# A nanobody against a phage repressor-family protein: swaps at the interface

One phenylalanine stands out on this target: a flat, greasy ring on a helix, in a neighbourhood crowded with lysine, arginine and acidic side chains. The target is Prophage P1 protein 9, a Cro/CI-family transcription regulator from Lactiplantibacillus, and the binder is a nanobody. Structures and effects on binding alike are presumably sensible guesses by a structure prediction model; nothing here is measured.

Target sequence: MRHWLKEWRDINGLTQKKAAEFLDMPETTLASYEQGHRTPSVGRAKKMAVRMNDISKKKRVKWTYFFEDKVHNTSK

Starting nanobody: QVQLVESGGGLVQPGGSLRLSCAASGFTLSDHIMSWVRQAPGEGFEWVSSISRSGFVFDGDSAKGRFTTSRDDAKNTLYLQMSNLQPEDTGVYYCATALTIASIDGLESWGQGTQVTVSS

Backbone model:
């Protein structure tokens, strides 16, 4: 689960539906990214981070956050 | 010195239109997330709309389909075009810099407000 993505939605008052509309993707796609069931491409992650940072000065998003859960799965 | 000055309020009939302006000085509007908020007599603040630094507009439920937020970067001015105004739209309208969209809790700098009154 990508808790940072839900936190970004919450501080901006966005439902998954509204956030998906803003990020130009299906609601189910954003839900899958949030749950950690799917991972966007690097290009898509970079585009998402730019758009997410356009509407918030809090909880700045790095595109690399989408890939850090894989690092957690392998680090020990 | 950072300043926001709202104008364009007034008395209108139900169904009428107004265009509110928010002139900024001492900073560049497009470097900030900007919000319109309003306060009806005896009530708390209600978020109306926001515009992102790159120009994306987010409307609250009260604005959807009736109000249009825009920004003129050359004039360093934010606008709220209101149409089909109803008595429940009566209140003081403020522009503000914001930390996030869709919130009244993260508002940084405020204007003085402009009164909008909708009555027959």
């Amino acid at each position: 689960m990508r808790h940072w993505l839900k936190e970004w939605r919450d501080i901006n008052g966005l439902t998954q539906k509204k956030a998906a509309e803003f990020l130009d993707m299906p609601e189910t796609t954003l839900a899958s990214y949030e749950q950690g069931h799917r991972t966007p491409s690097v290009g898509r992650a970079k585009k998402m981070a730019v758009r997410m940072n356009d509407i918030s000065k809090k909880k700045r998003v790095k595109w690399t956050y989408f890939f850090e859960d894989k690092v957690h799965n392998t680090s020990k | 010195q950072v300043q926001l000055v709202e104008s364009g309020g007034g008395l209108v009939q139900p169904g009428g239109s107004l265009r509110l302006s928010c002139a900024a000085s001492g900073f560049t509007l497009s470097d900030h997330i900007m919000s319109w908020v309003r306060q009806a007599p005896g009530e708390g603040f209600e978020w109306v709309s926001s515009i992102s630094r790159s120009g994306f507009v987010f409307d609250g439920d009260s604005a959807k389909g009736r109000f249009t937020t825009s920004r003129d970067d050359a004039k360093n001015t934010l606008y709220l075009q209101m149409s089909n105004l109803q008595p429940e739209d009566t209140g003081v309208y403020y522009c503000a810099t914001a930390l996030t969209i869709a919130s009244i809790d993260g508002l940084e700098s405020w204007g003085q407000g402009t009164q909008v009154t909708v009555s027959s």

The ring is the target's Phe22. Around it lie Ile55, Asp54 and Arg51, with Lys57 and Lys58 on a nearby loop. In the starting model, the binder's CDR2 covers Phe22 and Asp54, while CDR3 runs along Asn12, Ile55 and the lysine loop. The starting design is the first reference.

## Ser52→Thr + Phe58→Tyr

Problem: Both swaps are in CDR2. The binder's Ser52 hydrogen-bonds to and packs against the target's Asp54; Phe58 lies against Phe22 and Ile55. What happens when one gains a methyl group and the other a hydroxyl?

Solution: The modelled interface improves, and this mutant becomes the reference. Thr52 keeps its hydrogen bond to Asp54 and also reaches Ile55, while Tyr58 stays on Phe22 and Ile55. The extra methyl contact probably helps, but the two swaps are not separated. Elsewhere, the binder's Lys64 gains a salt bridge with Glu21, and Phe56 loses its contact with Phe22.

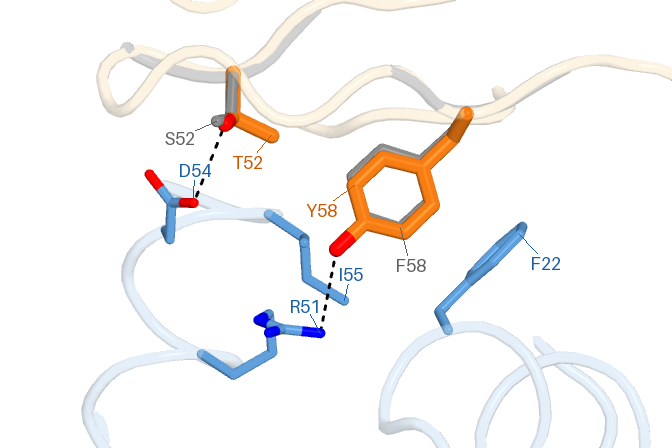
Ser52→Thr and Phe58→Tyr near target residues Phe22, Arg51, Asp54 and Ile55, with the old side chains gray, the new ones orange, the target's residues blue, and the old binder laid onto the new pose. These views use one predicted model apiece and draw its polar contacts as dashes; the description keeps to bonds found in a majority of the models.

## Thr52→Phe

Problem: The binder's Thr52 now hydrogen-bonds to Asp54 and touches Ile55. Can a large aromatic ring take over this CDR2 position?

Solution: Predicted binding is sharply reduced, so Thr52 stays. The model finds no placement it trusts for the mutant. Phenylalanine cannot make the side-chain hydrogen bond to Asp54 and is much bulkier, which likely explains the result.

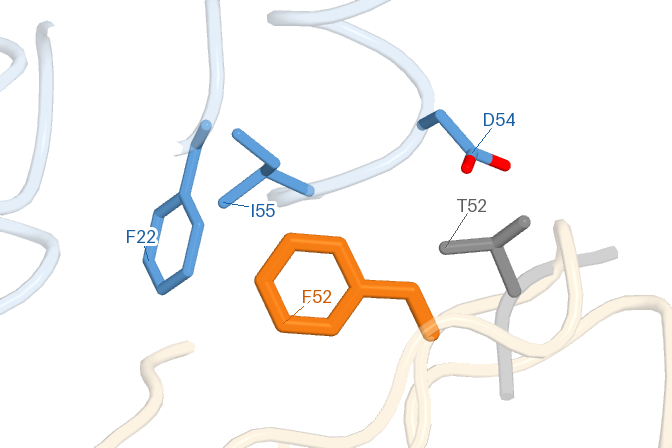
Thr52→Phe near target residues Phe22, Asp54 and Ile55.

## Leu99→Trp

Problem: In CDR3, the binder's Leu99 pairs backbone to backbone with the target's Lys57, and its side chain rests on Lys58. Does a wider aromatic surface suit the lysine loop?

Solution: The mutant scores far below the reference, which is kept. No reliable pose emerges, so there are no new contacts to read. Tryptophan's size is the likeliest obstacle.

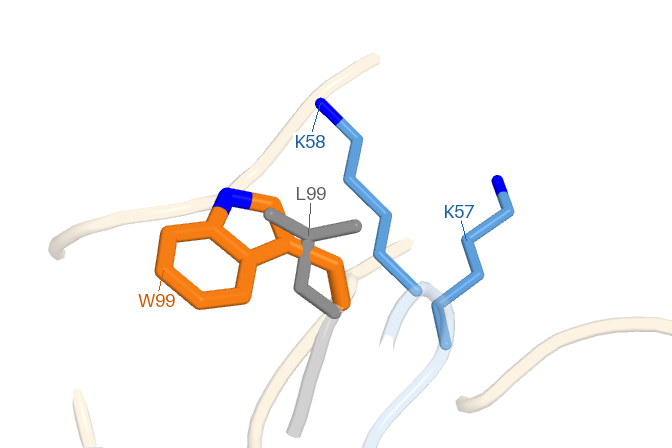
Leu99→Trp near target residues Lys57 and Lys58.

## Arg53→Tyr

Problem: The binder's Arg53, in CDR2, uses its side chain to hydrogen-bond to the backbone of the target's Asn53, and it packs against Lys57. Would an uncharged aromatic residue do better beside that lysine?

Solution: The modelled interface deteriorates badly, and Arg53 remains. The model cannot settle the mutant on the target. Removing a positive charge near Lys57 sounds favorable, but the bulky ring may not fit where the slimmer arginine did.

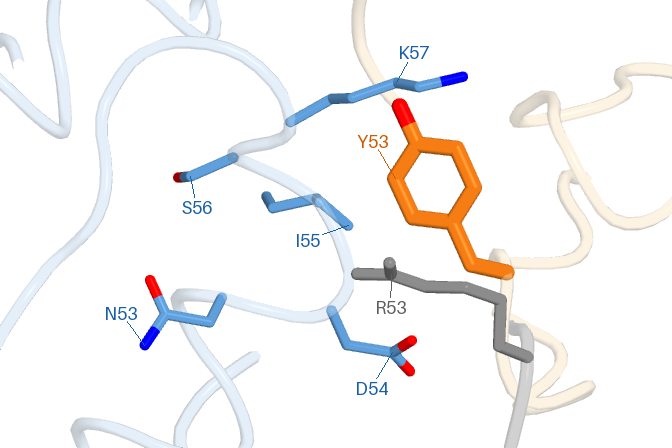
Arg53→Tyr near target residues Asn53, Asp54, Ile55, Ser56 and Lys57.

## Phe56→Val + Tyr58→Met

Problem: Two CDR2 aromatics give way to aliphatic side chains. The reference's Phe56 only grazes Arg51 and Asp54, whereas Tyr58 packs against Phe22 and Ile55. Is greasiness enough without the rings?

Solution: Apparently not: predicted binding is greatly reduced and the reference stands. With no dependable pose, the contacts cannot show which swap does the harm. Losing Tyr58's aromatic surface over Phe22 is a plausible cause.

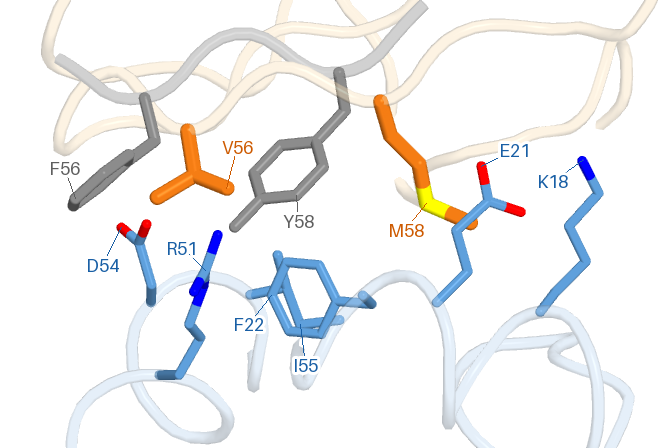
Phe56→Val and Tyr58→Met near target residues Lys18, Glu21, Phe22, Arg51, Asp54 and Ile55.

## Ile101→Met

Problem: The binder's Ile101 sits in CDR3, touching Phe22 and Ile55 and pairing with Ile55 through the backbone. Will a longer, more flexible hydrophobic side chain serve as well?

Solution: The mutant falls far below the reference, so Ile101 is retained. Its placement is unresolved. Because methionine is also hydrophobic, polarity cannot be the reason; isoleucine's compact, branched shape may simply fit better.

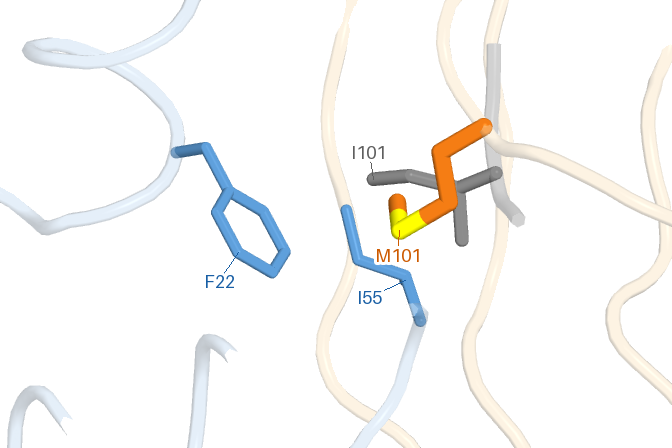
Ile101→Met near target residues Phe22 and Ile55.

## Phe56→Glu + Tyr58→Ser

Problem: Here the loosely placed Phe56 becomes acidic, near both Arg51 and Asp54 of the target, and Tyr58, which covers Phe22 and Ile55, becomes a small polar residue. Can charge make up for lost surface?

Solution: The modelled interface deteriorates severely, and neither swap is carried forward. No trustworthy pose shows whether Glu56 meets Arg51. Serine is probably too small to replace tyrosine against Phe22, though the pair leaves blame unassigned.

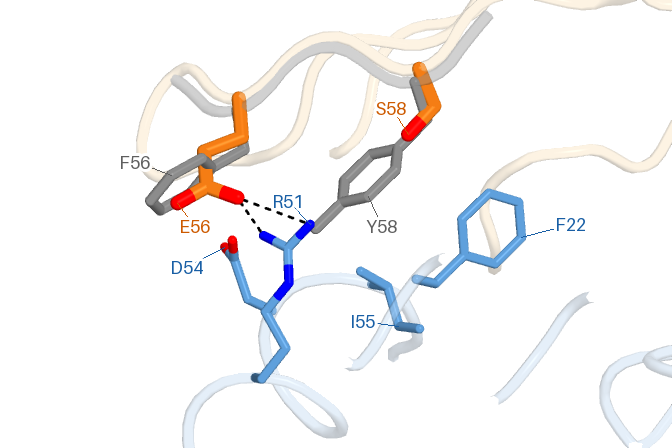
Phe56→Glu and Tyr58→Ser near target residues Phe22, Arg51, Asp54 and Ile55.

## Phe56→Asn + Ile101→Trp

Problem: The CDR2 swap makes the lightly engaged Phe56 polar. The CDR3 swap enlarges Ile101, which rests on Phe22 and Ile55. Does a big ring gain more from the target's greasy patch?

Solution: Predicted binding drops steeply, leaving the reference unchanged. The model offers no firm pose. Tryptophan may be too large for the space isoleucine fills, but the accompanying asparagine could contribute.

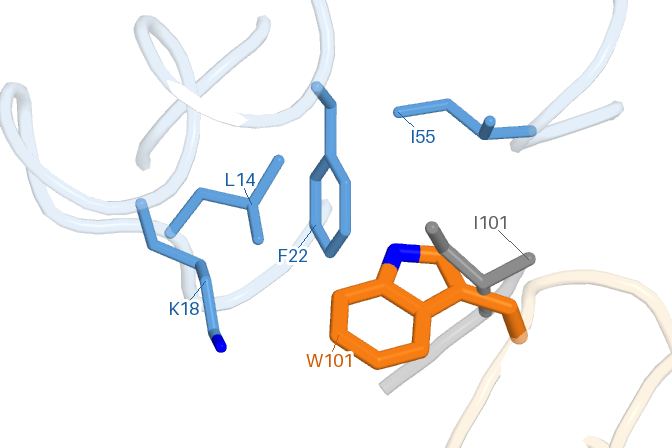
Ile101→Trp near target residues Leu14, Lys18, Phe22 and Ile55.

## Thr100→Asn

Problem: The side chain of the binder's Thr100, in CDR3, hydrogen-bonds to Asn12 and to the backbone of Ile55, and it packs on Ser56. What does a carboxamide do in the same place?

Solution: The mutant scores above the reference and replaces it. Asn100 hydrogen-bonds to both the side chain and the backbone of Asn12, and it packs on Ser56 and Lys58. The longer polar side chain probably suits this polar corner, and as a lone swap it earns the credit.

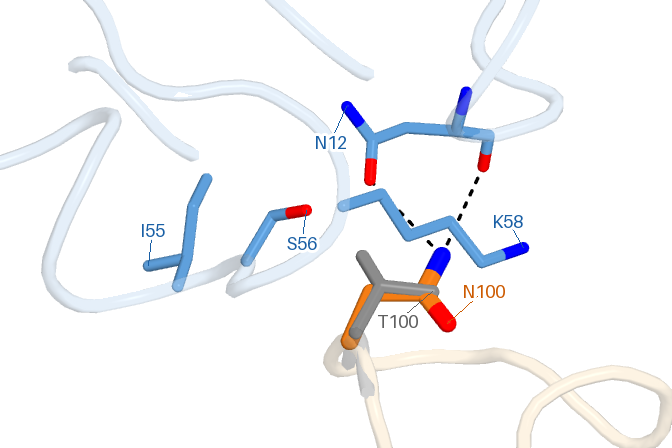
Thr100→Asn near target residues Asn12, Ile55, Ser56 and Lys58.

## Arg53→Gln + Ile101→Asn

Problem: Arg53 reaches the backbone of the target's Asn53 and lies on Lys57; Ile101 packs against Phe22 and Ile55. How does the interface respond when the first loses its charge and the second turns polar?

Solution: It deteriorates heavily in the model, and both original residues stay. No pose is convincing. Asparagine is a poor match for the hydrophobic surroundings of Ile101, a likely reason, although this pair alone cannot clear Gln53.

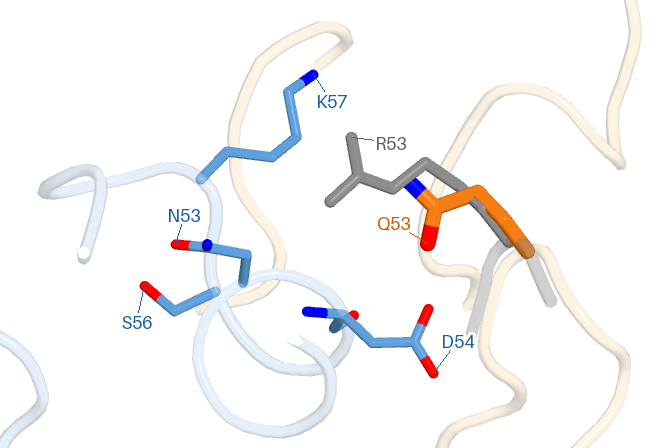
Arg53→Gln near target residues Asn53, Asp54, Ser56 and Lys57, with the variant laid onto the earlier design's pose.

## Arg53→Gln + Phe56→Arg

Problem: Arg53 again becomes neutral, while Phe56, with its faint contacts to Arg51 and Asp54, becomes positively charged. Is it useful to have the charge at 56 instead of 53?

Solution: The modelled interface improves, making this mutant the new reference. Gln53 hydrogen-bonds to the target's Lys57, and Arg56 packs on Arg51 despite their like charges. A neutral polar partner probably suits Lys57 better than arginine does, but the separate contributions remain unknown.

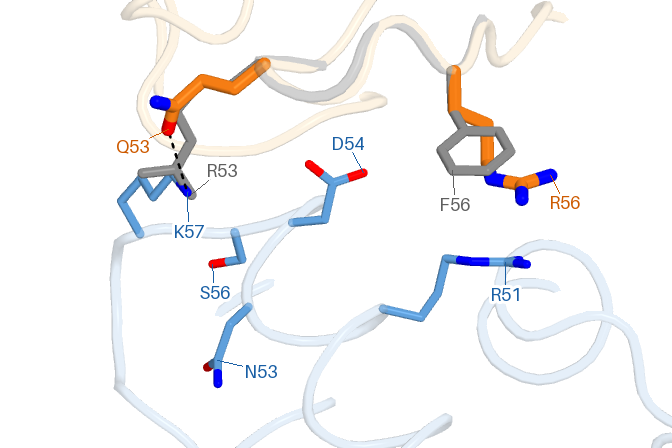
Arg53→Gln and Phe56→Arg near target residues Arg51, Asn53, Asp54, Ser56 and Lys57.

## Asn100→Lys + Asp105→Leu

Problem: Both positions are in CDR3. Asn100 hydrogen-bonds to the target's Asn12 and packs on Ser56 and Lys58, while Asp105 forms a salt bridge with Lys58. What if one gains a positive charge and the other loses its negative one?

Solution: Predicted binding is far worse, so the reference holds. The mutant has no settled pose. Both changes make the binder less welcoming to Lys58, and that shift in charge likely matters; either could be responsible.

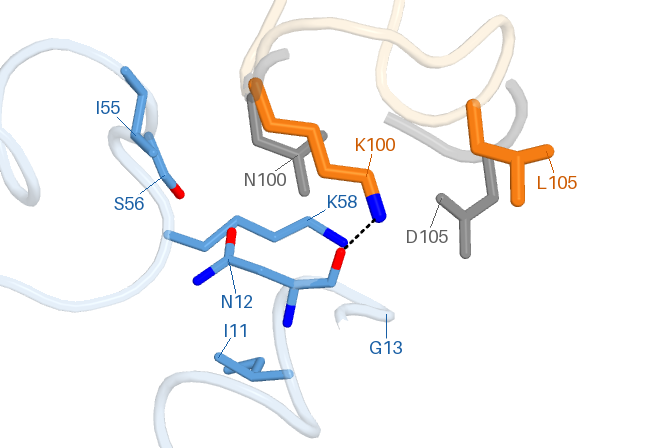
Asn100→Lys and Asp105→Leu near target residues Ile11, Asn12, Gly13, Ile55, Ser56 and Lys58.

## Ile33→Tyr + Tyr58→Gln

Problem: The binder's Ile33, in CDR1, packs on Ile55 and Lys57. Tyr58 covers Phe22 and Ile55. Can a ring at 33 offset the loss of one at 58?

Solution: The mutant scores far below the reference and is dropped. Its pose is too uncertain to interpret. Extra bulk at 33 and lost aromatic surface at 58 are both reasonable suspects.

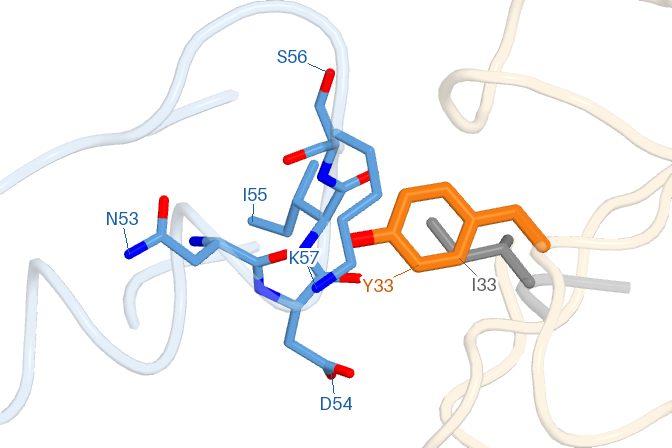
Ile33→Tyr near target residues Asn53, Asp54, Ile55, Ser56 and Lys57.

## Tyr58→Thr + Ile101→Leu

Problem: These two residues both lie against Phe22 and Ile55, one from CDR2 and the other from CDR3. Does the patch tolerate a smaller residue at 58 alongside a close relative of isoleucine at 101?

Solution: Predicted binding is strongly reduced, and both residues are kept. Again the model commits to no pose. Threonine covers much less surface than tyrosine, the simplest explanation, though leucine's different shape may add to the problem.

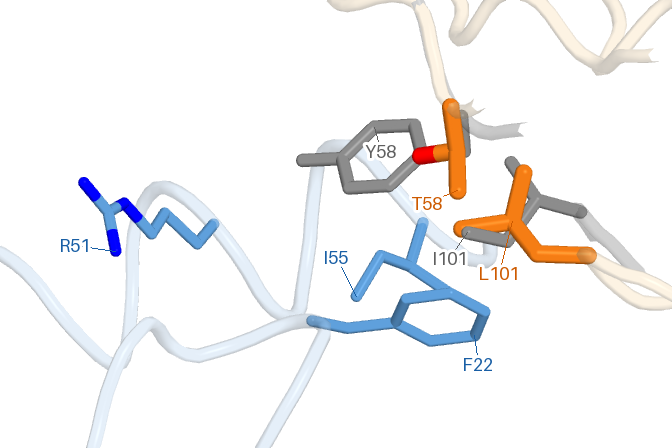
Tyr58→Thr and Ile101→Leu near target residues Phe22, Arg51 and Ile55.

## Thr52→Asp + Arg56→Tyr

Problem: Thr52 hydrogen-bonds to Asp54 and touches Ile55; Arg56 packs on the target's Arg51. What follows from an acid at 52 and an aromatic ring at 56?

Solution: The modelled interface deteriorates markedly, so the reference survives. No new contacts can be read with confidence. Asp52 would put a negative charge near the target's Asp54, probably causing repulsion, but the role of Tyr56 is unresolved.

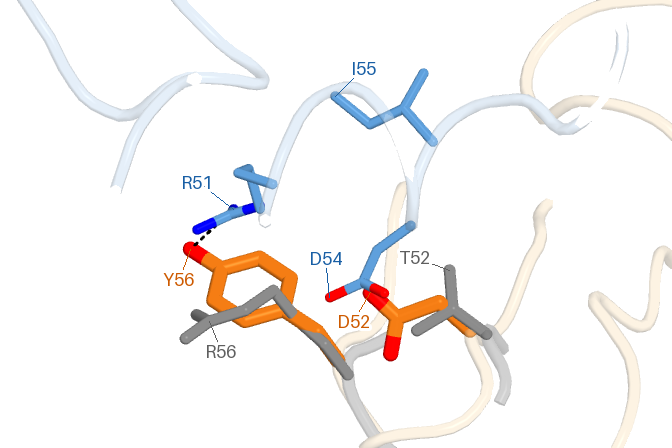
Thr52→Asp and Arg56→Tyr near target residues Arg51, Asp54 and Ile55.

## Arg56→Lys + Tyr58→Gln

Problem: One swap preserves the positive charge beside Arg51; the other replaces the ring on Phe22 and Ile55 with a polar chain. Is charge at 56 sufficient?

Solution: The mutant scores far below the reference, which remains. This time contacts are visible: Lys56 is near Arg51 without packing on it, and Gln58 touches Phe22 but not Ile55. The binder's Trp47 also loses Phe22, and Gln53 loses its bond to Lys57. Less hydrophobic cover is the likely weakness.

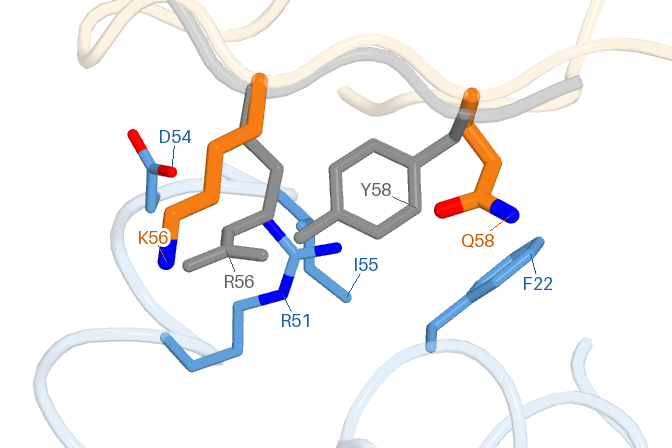
Arg56→Lys and Tyr58→Gln near target residues Phe22, Arg51, Asp54 and Ile55.

## Thr52→Ser + Asn100→Gly

Problem: Both swaps trim side chains. Thr52 serves Asp54 and Ile55, and Asn100 serves Asn12, Ser56 and Lys58. How much do those few atoms matter?

Solution: A great deal, by the model's account: predicted binding falls far below the reference, which is unchanged. Ser52 keeps Asp54 but loses Ile55, while Gly100 has only faint contacts. A new hydrogen bond from the binder's Ser103 to Lys58 does not compensate. Glycine's missing side chain probably costs most, though the swaps are not isolated.

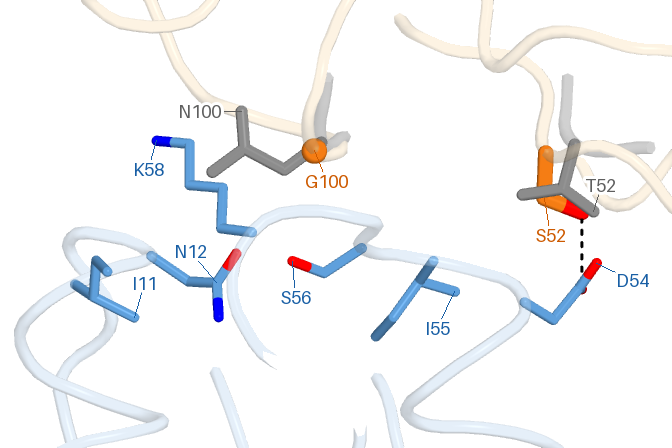
Thr52→Ser and Asn100→Gly near target residues Ile11, Asn12, Asp54, Ile55, Ser56 and Lys58.

## The design that stands

The overall best carries Ser52→Thr, Arg53→Gln, Phe56→Arg, Phe58→Tyr and Thr100→Asn. It scores far above the starting design, with a confidently modelled interface.

Final nanobody: QVQLVESGGGLVQPGGSLRLSCAASGFTLSDHIMSWVRQAPGEGFEWVSSITQSGRVYDGDSAKGRFTTSRDDAKNTLYLQMSNLQPEDTGVYYCATALNIASIDGLESWGQGTQVTVSS

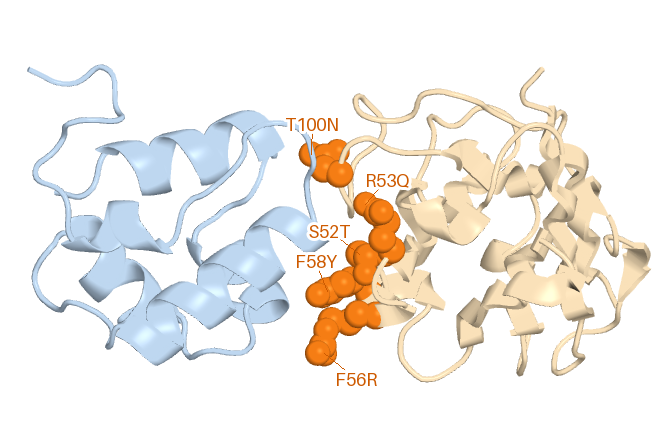
The whole final complex, with the target pale blue, the binder pale orange, and the side chains that differ from the start shown as orange spheres.

## What this target wants from a binder

The predictions favor a hydrophobic centre with a polar rim. Against Phe22 and Ile55, position 58 favors an aromatic residue; every non-aromatic replacement fares badly, though always in company. Position 101 favors isoleucine: methionine fails alone, and leucine, tryptophan and asparagine fail in pairs. Ile33 and Leu99 also belong here, and tryptophan at 99 is best avoided.

Beside Asp54, position 52 favors a small hydroxyl side chain, with threonine ahead of serine in paired tests. Avoid phenylalanine there, and probably aspartate. The unvaried Ser54 also hydrogen-bonds to Asp54.

Near the lysines, glutamine at 53 looks suitable, whereas tyrosine does not. Asn100 has the clearest support, since its swap improves the prediction alone. Asp105 offers Lys58 a matching charge worth keeping. Arginine at 56 belongs to the best design, but its own value is unproven because it was never tested alone.